The starting design is a 112-residue nanobody directed at a DUF4277 domain-containing protein from Cyanophyceae. Every structure and every verdict on binding here is computed, and none has been tested by experiment.

Target sequence: MAHLPQQIISERIDDVVLLLEVMKKMGLPEILNQYLPRHWKQEGLDWGWVACIWLSYIISQGDHRKVRVREWVEQRHYTIEQVCGIKIRETDFTDDRLGILLKRLSKPETWK

Starting nanobody: EVQLVESGGGLVQAGGSLRLSCVASGITSGLNFMAWYRQPPGNERDWVATIIIPVKLYADSVKGRFTVSRDNAKNTLYLQMNSLEPEDTATYYCWDILKNIWGQGTLVTVSS

Co-folded model of the target and the binder:
């Protein structure tokens, strides 16, 4: 009966699922895509989904640092894909990719 | 540089209401990615609410009781807190997610 570590891990995964489901149902990825259009040559996730998954990391971990996001996503890869109905590539959450995202989100012209 | 200053905290009876303000000074990107966190006495900081453009996200413990909003003309983020419970006692912080800047906090005490 004392499976507390396993239950804690499951509950943290469930919290991520709930957060992503809410973001999906509210249309947040689609809203962000309107401000962050993907270049036609760009492969991988639309910027809206990259942003939403990154925000889920920030909210769940209280950590703004980009360097740990990739590991966090990898540990939850299957769950995120199933909940969101997306395909995550190994390069979608690199420091370079997240750096590009942060730079775009920080520009005032993005939001005009 | 951006600075965030919270205000509106104080002592309130259970069941009461408070509205917290977070005034941003300096050049902002329109308060597009903002959050409220709280730190109960002797405990870790907990997520309360996030506002991302028109989308608002809430922790389960405050859903239906708290409302986040903003007034861009005044560079101010608000947290309306209704039906307050003693468990809501904490120092409340606002956070500019994109700039990774925290305010100094405002104390809310809910007495039974």
């Amino acid at each position: 009966m004392a499976h507390l570590p396993q239950q804690i891990i499951s509950e943290r995964i469930d919290d991520v699922v709930l957060l992503l489901e809410v973001m999906k149902k509210m249309g947040l990825p689609e809203i962000l895509n309107q401000y962050l259009p993907r270049h036609w040559k760009q492969e991988g996730l639309d910027w809206g989904w990259v942003a939403c998954i990154w925000l889920s990391y920030i909210i769940s971990q209280g950590d703004h640092r980009k360097v740990r996001v990739r590991e966090w996503v990898e540990q939850r890869h299957y769950t995120i894909e199933q909940v969101c109905g997306i395909k995550i590539r190994e390069t979608d959450f690199t420091d370079d990719r997240l750096g590009i995202l942060l730079k775009r989100l920080s520009k005032p012209e993005t939001w005009k | 540089e951006v600075q965030l200053v919270e205000s509106g905290g104080g002592l309130v009876q259970a069941g009461g209401s408070l509205r917290l303000s977070c005034v941003a000074s300096g050049i902002t990107s329109g308060l597009n990615f903002m959050a409220w966190y709280r730190q109960p006495p002797g405990n870790e900081r907990d997520w309360v609410a996030t506002i991302i453009i028109p989308v608002k996200l809430y922790a389960d413990s405050v859903k239906g009781r708290f409302t986040v909003s903003r007034d861009n003309a005044k560079n101010t983020l608000y947290l309306q807190m209704n039906s307050l419970e003693p468990e809501d006692t904490a120092t409340y912080y606002c956070w500019d997610i994109l700039k990774n800047i925290w305010g100094q906090g405002t104390l809310v005490t809910v007495s039974s």

Residues are numbered sequentially along each chain, not by an antibody scheme. The nanobody sits on a largely helical, hydrophobic surface. In CDR1, F33 rests against target L55, L105 and W111, while framework W47 meets target L19 and I59. In CDR2, I52 lies on target L28 and L55, I53 on target W111, V55 on target M26 and L28, and L57 on target V22. From CDR3, W95 reaches target I58 and L98 target L105, while W95, I97 and N100 gather around target H64.

The first step changes I to V at position 52, where the isoleucine touches target L28 and L55. The variant is predicted to bind better and becomes the best design so far. V52 keeps only the L28 contact, but binder F33, Y37 and W102 gain target L32, G62 and D63, respectively, as binder N100 leaves target H64. The shorter side chain may let the surrounding surface settle more closely.

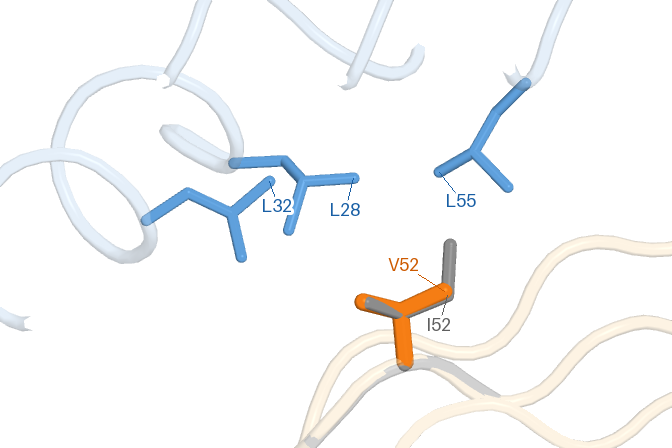
I to V at position 52 beside target L28, L32 and L55, with the old side chain gray, the new one orange and target residues blue. Dashes in these pictures mark polar contacts in a single prediction; some don't hold up in repeat predictions, and the text doesn't count them.

Next comes S to Y at position 29, a CDR1 serine that only grazes target S106, P108 and W111. The modelled interface deteriorates sharply, and the serine stays. No reliable pose emerges, so the contacts offer no explanation.

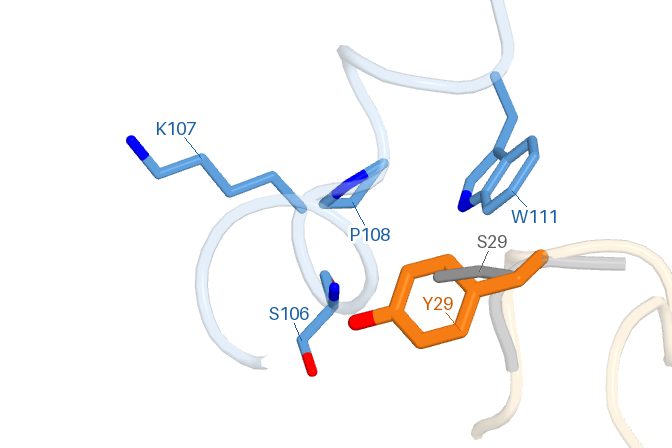
S to Y at position 29, overlaid on the earlier pose near target S106, P108 and W111.

Binder L98 rests on target L105, and step three changes L to H at this position. This is predicted to impair binding severely and is dropped. The model cannot place the variant with confidence; a polar ring is probably a poor partner for the target's leucine.

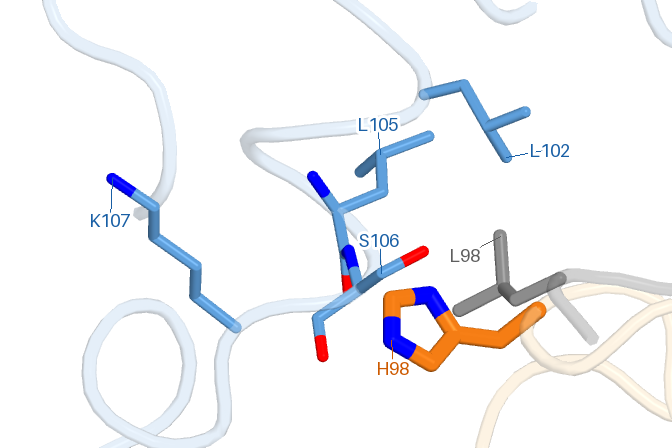
L to H at position 98, overlaid on the earlier pose near target L102, L105 and S106.

Step four combines T to D at position 28 with K to P at position 56. The threonine has no steady target contact, and the lysine just brushes target M26. The pair comes out ahead in the prediction, and both are carried forward. D28 lightly touches target P108 and P56 sits against target M26, while binder Y37 loses target G62. Proline may stiffen CDR2 and suit methionine better than a charged lysine does, but neither substitution can be credited separately.

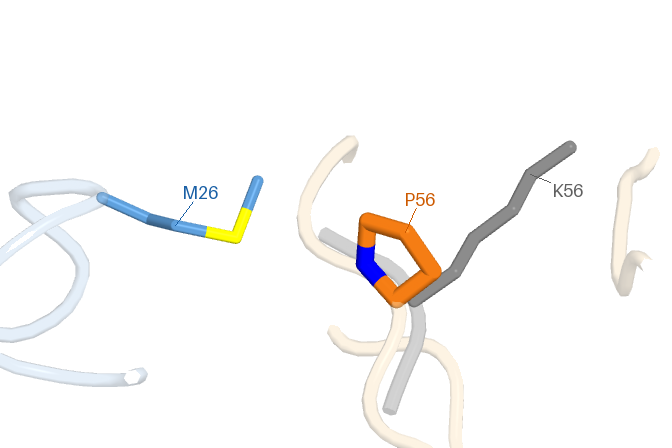
K to P at position 56 beside target M26.

Step five pairs V to M at position 52 with L to M at position 98, whose current residues touch target L28 and L105, respectively. The result is predicted to bind far worse, and neither is kept. There is no dependable pose to inspect. Long, flexible methionines may fit less well than branched side chains, though either could be responsible.

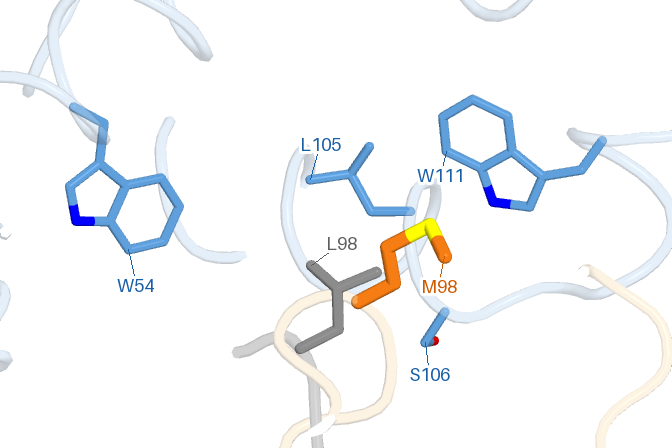
L to M at position 98 near target W54, L105, S106 and W111.

Step six makes the substitution L to I at position 98, again at the contact with target L105. The modelled interface improves, making this the best design so far. I98 retains L105 and adds target W54 and S106, and binder P54 now meets target I31. Isoleucine is as large and nonpolar as leucine but branches closer to the backbone, a shape that seems to suit this site.

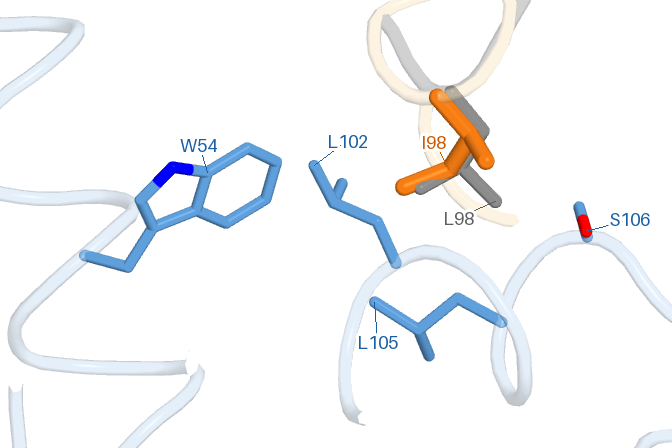
L to I at position 98 among target W54, L102, L105 and S106.

Step seven applies S to Y at position 29 to this newer design, in which the serine rests on target P108. Predicted binding is about the same, so the serine remains. Y29 lies against target S106 and makes a backbone hydrogen bond with target W111, but binder P54 loses target I31 and binder I98 loses target W54. These changes may cancel out. The contrast with step two suggests that a substitution's effect depends on the rest of the binder.

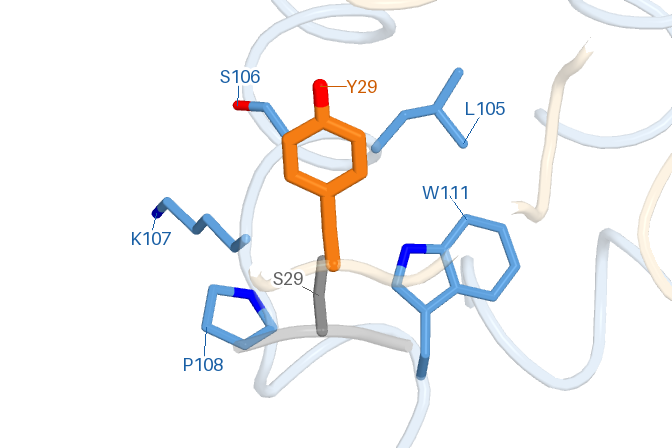
S to Y at position 29 beside target S106, P108 and W111.

Binder L57 now lies against target M23, and step eight changes L to E there. The substitution is expected to hurt badly and is set aside. No convincing pose is found, plausibly because a charged carboxylate is costly to bury against this nonpolar stretch of helix.

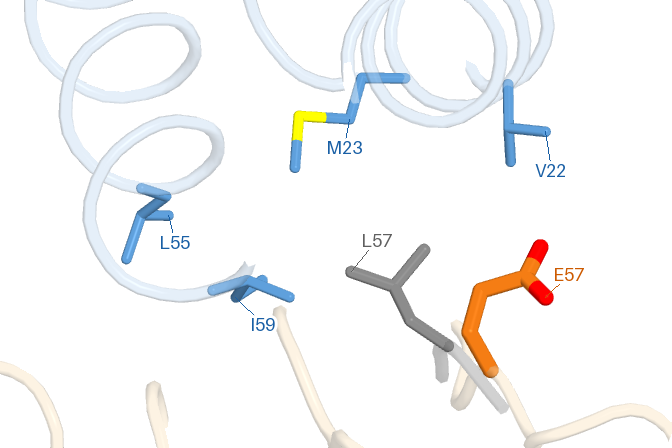
L to E at position 57 near target V22, M23, L55 and I59.

Step nine joins L to D at position 57 with I to V at position 97, altering the contacts with target M23 and W54, respectively. The variant falls far behind in the prediction and is discarded. Its placement is uncertain. An acid at 57 is the natural suspect after the glutamate result, but the valine's share is unknown.

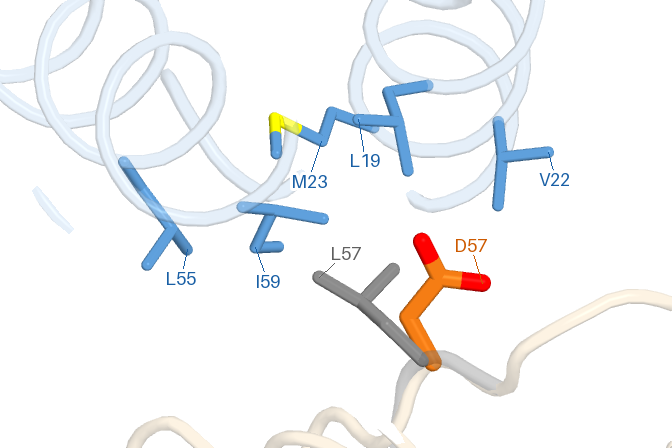
L to D at position 57, overlaid on the earlier pose near target L19, V22 and M23.

In step ten, T to M at position 50 accompanies I to Y at position 98. The threonine touches target L55, and the isoleucine target W54, L105 and S106. Together they are predicted to impair binding greatly, so neither is adopted. The model settles on no trustworthy pose. Both side chains grow, and either might crowd the interface.

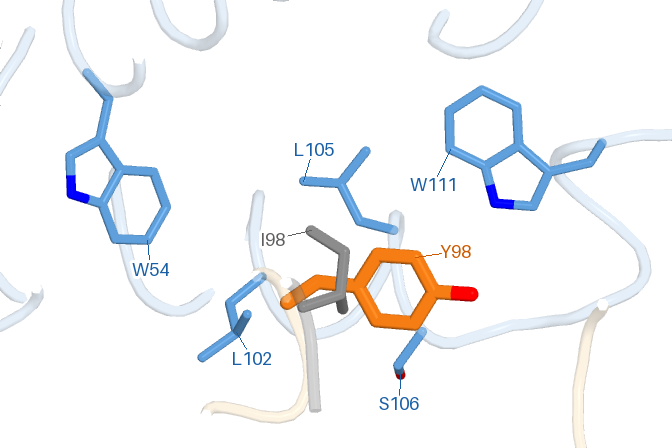
I to Y at position 98 near target W54, L105, S106 and W111.

Step eleven makes I to V at position 98, the residue spanning target W54, L105 and S106. The prediction hardly moves, and isoleucine is retained. V98 holds L105 and S106 but no longer reaches W54. This suggests that the branching shared by valine and isoleucine matters more than that extra contact.

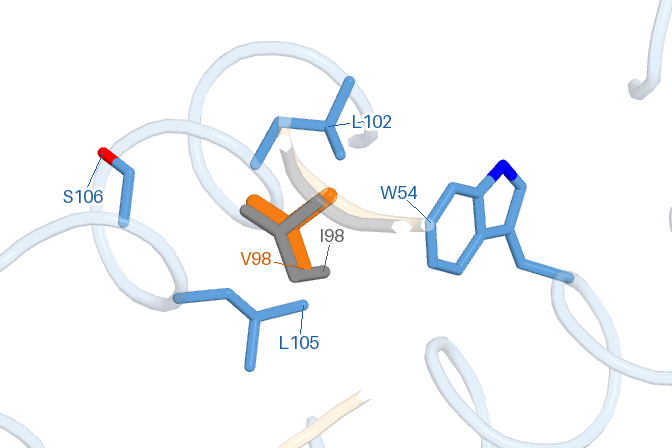
I to V at position 98 among target W54, L102, L105 and S106.

Step twelve changes S to D at position 29, next to target P108. The variant is predicted to bind about as well, and the best design so far stands. D29 only skims target L105, S106, P108 and W111, so its charge can probably stay exposed to water.

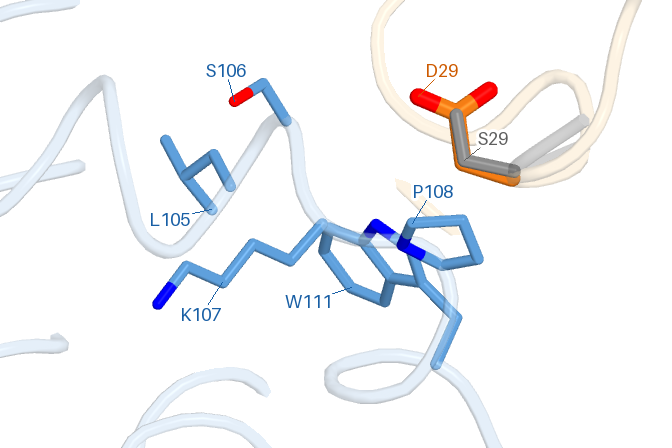
S to D at position 29 near target L105, S106, P108 and W111.

Binder F33 sits among target L32, L105 and W111, and step thirteen makes F to Y at this position. The modelled interface deteriorates markedly, and phenylalanine stays. The variant has no reliable placement. Since only a hydroxyl is added, the likely cause is a snug, nonpolar pocket with no room or hydrogen-bond partner for it.

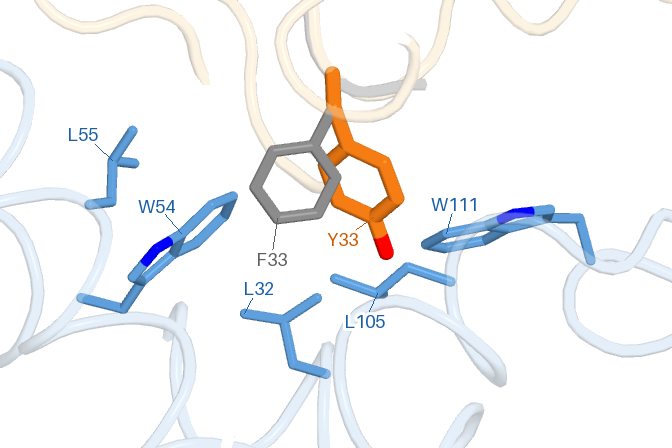
F to Y at position 33, overlaid on the earlier pose among target L32, L55, L105 and W111.

Step fourteen combines S to G at position 29 with L to Y at position 57, residues that touch target P108 and M23, respectively. The pair is expected to hurt considerably and is not kept. Without a credible pose, the cause stays open: tyrosine may be too bulky, or glycine may loosen CDR1.

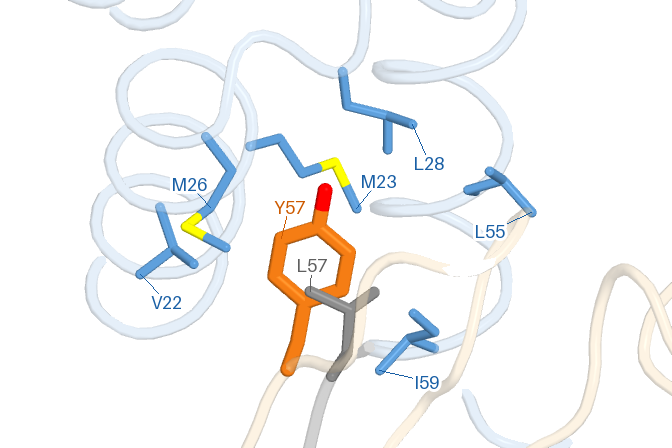
L to Y at position 57 near target V22, M23, M26 and L28.

Step fifteen makes T to S at position 50, where threonine meets target L55. The variant is predicted to bind worse, so threonine remains. S50 loses L55 and only grazes target I59. Binder V52 and I97 gain target L55 and binder I53 gains target L32, yet these contacts apparently fail to replace the packing of the missing methyl group.

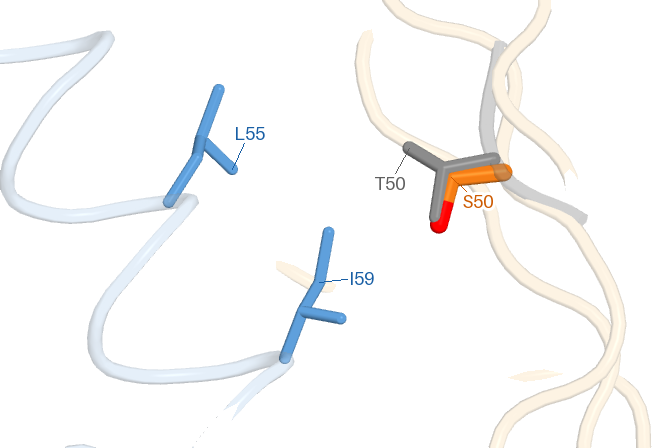
T to S at position 50 beside target L55 and I59.

Binder I53 lies against target Y35 and W111, and step sixteen changes I to P there. This comes out far behind in the prediction and is dropped. P53 loses both aromatic partners and merely brushes target L28 and I31, while binder V55 leaves target L28. Binder L57, W95 and I97 pick up target M26, H64 and I58, respectively. Proline probably lacks the reach for the two rings and may also distort CDR2.

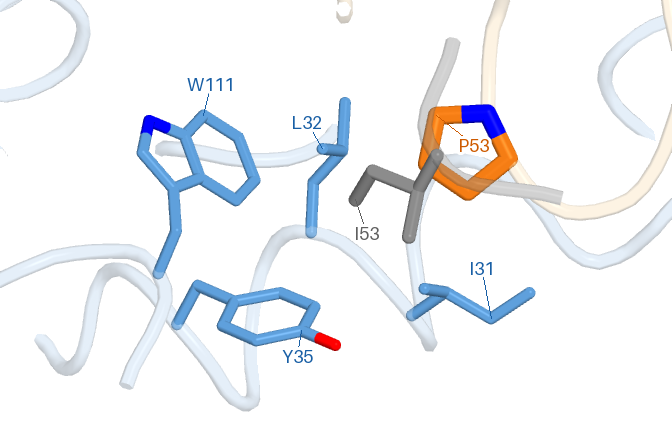
I to P at position 53 near target I31, L32, Y35 and W111.

Step seventeen couples T to S at position 50 with I to L at position 97, at the contacts with target L55 and W54, respectively. The combination is predicted to bind much worse and is not adopted. S50 again just grazes target I59, while L97 trades W54 for target L55 and a backbone hydrogen bond with target H64. Binder Y37, I53 and W95 gain contacts, but binder P54 loses target I31 and binder I98 loses target W54. The setback exceeds that of the serine alone, suggesting that leucine adds a cost of its own.

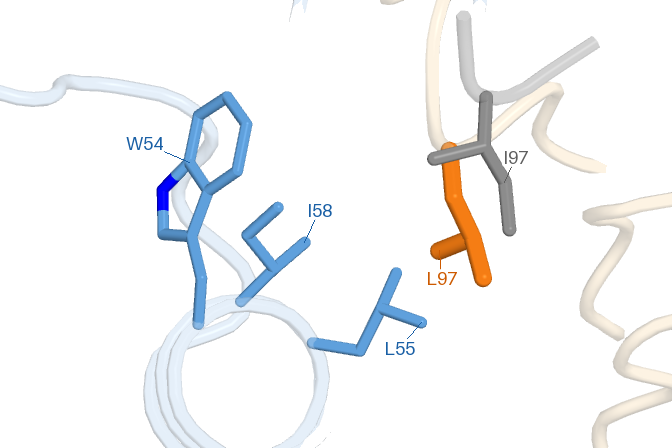
I to L at position 97 near target W54, L55 and I58.

The best design overall is the one from step six, carrying T to D at position 28, I to V at 52, K to P at 56 and L to I at 98. It is predicted to bind far better than the start, with a confidently modelled interface.

Final nanobody: EVQLVESGGGLVQAGGSLRLSCVASGIDSGLNFMAWYRQPPGNERDWVATIVIPVPLYADSVKGRFTVSRDNAKNTLYLQMNSLEPEDTATYYCWDIIKNIWGQGTLVTVSS

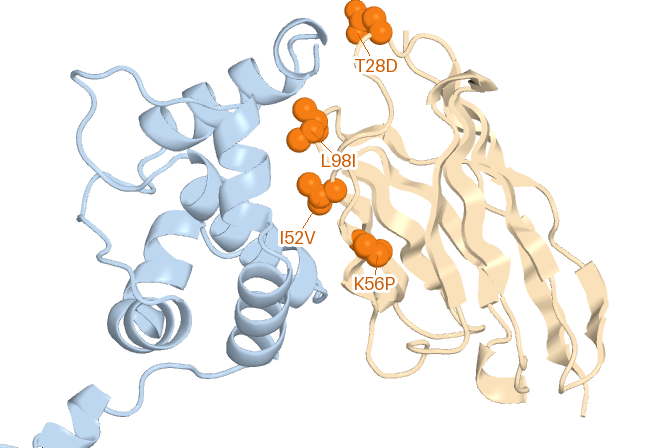
The whole final complex, with the target pale blue, the binder pale orange and side chains that differ from the start as orange spheres.

For this target, the predictions favor closely fitted nonpolar side chains across the helical surface. They prefer phenylalanine at binder position 33 against target L32, L105 and W111, and isoleucine or valine at 98 against target L105 and S106. In CDR2 they favor threonine at 50 on target L55, valine at 52 on target L28, isoleucine at 53 on target Y35 and W111, and leucine at 57 on target M23. Binder I97 covers target W54, and D28 and P56 are supported as a pair. Binder W47, V55 and W95 also contribute contacts, though they are never varied. Position 29 accepts serine, aspartate or tyrosine in the best design, with no predicted gain from switching.

The predictions argue against a hydroxyl at 33, negative charge at 57, histidine at 98, serine at 50 and proline at 53. Longer or bulkier residues at 50, 52, 57 and 98 also look unpromising, though that evidence comes from paired substitutions. Small adjustments of shape fare better in the models than added bulk, and extra contacts alone do not signal better predicted binding.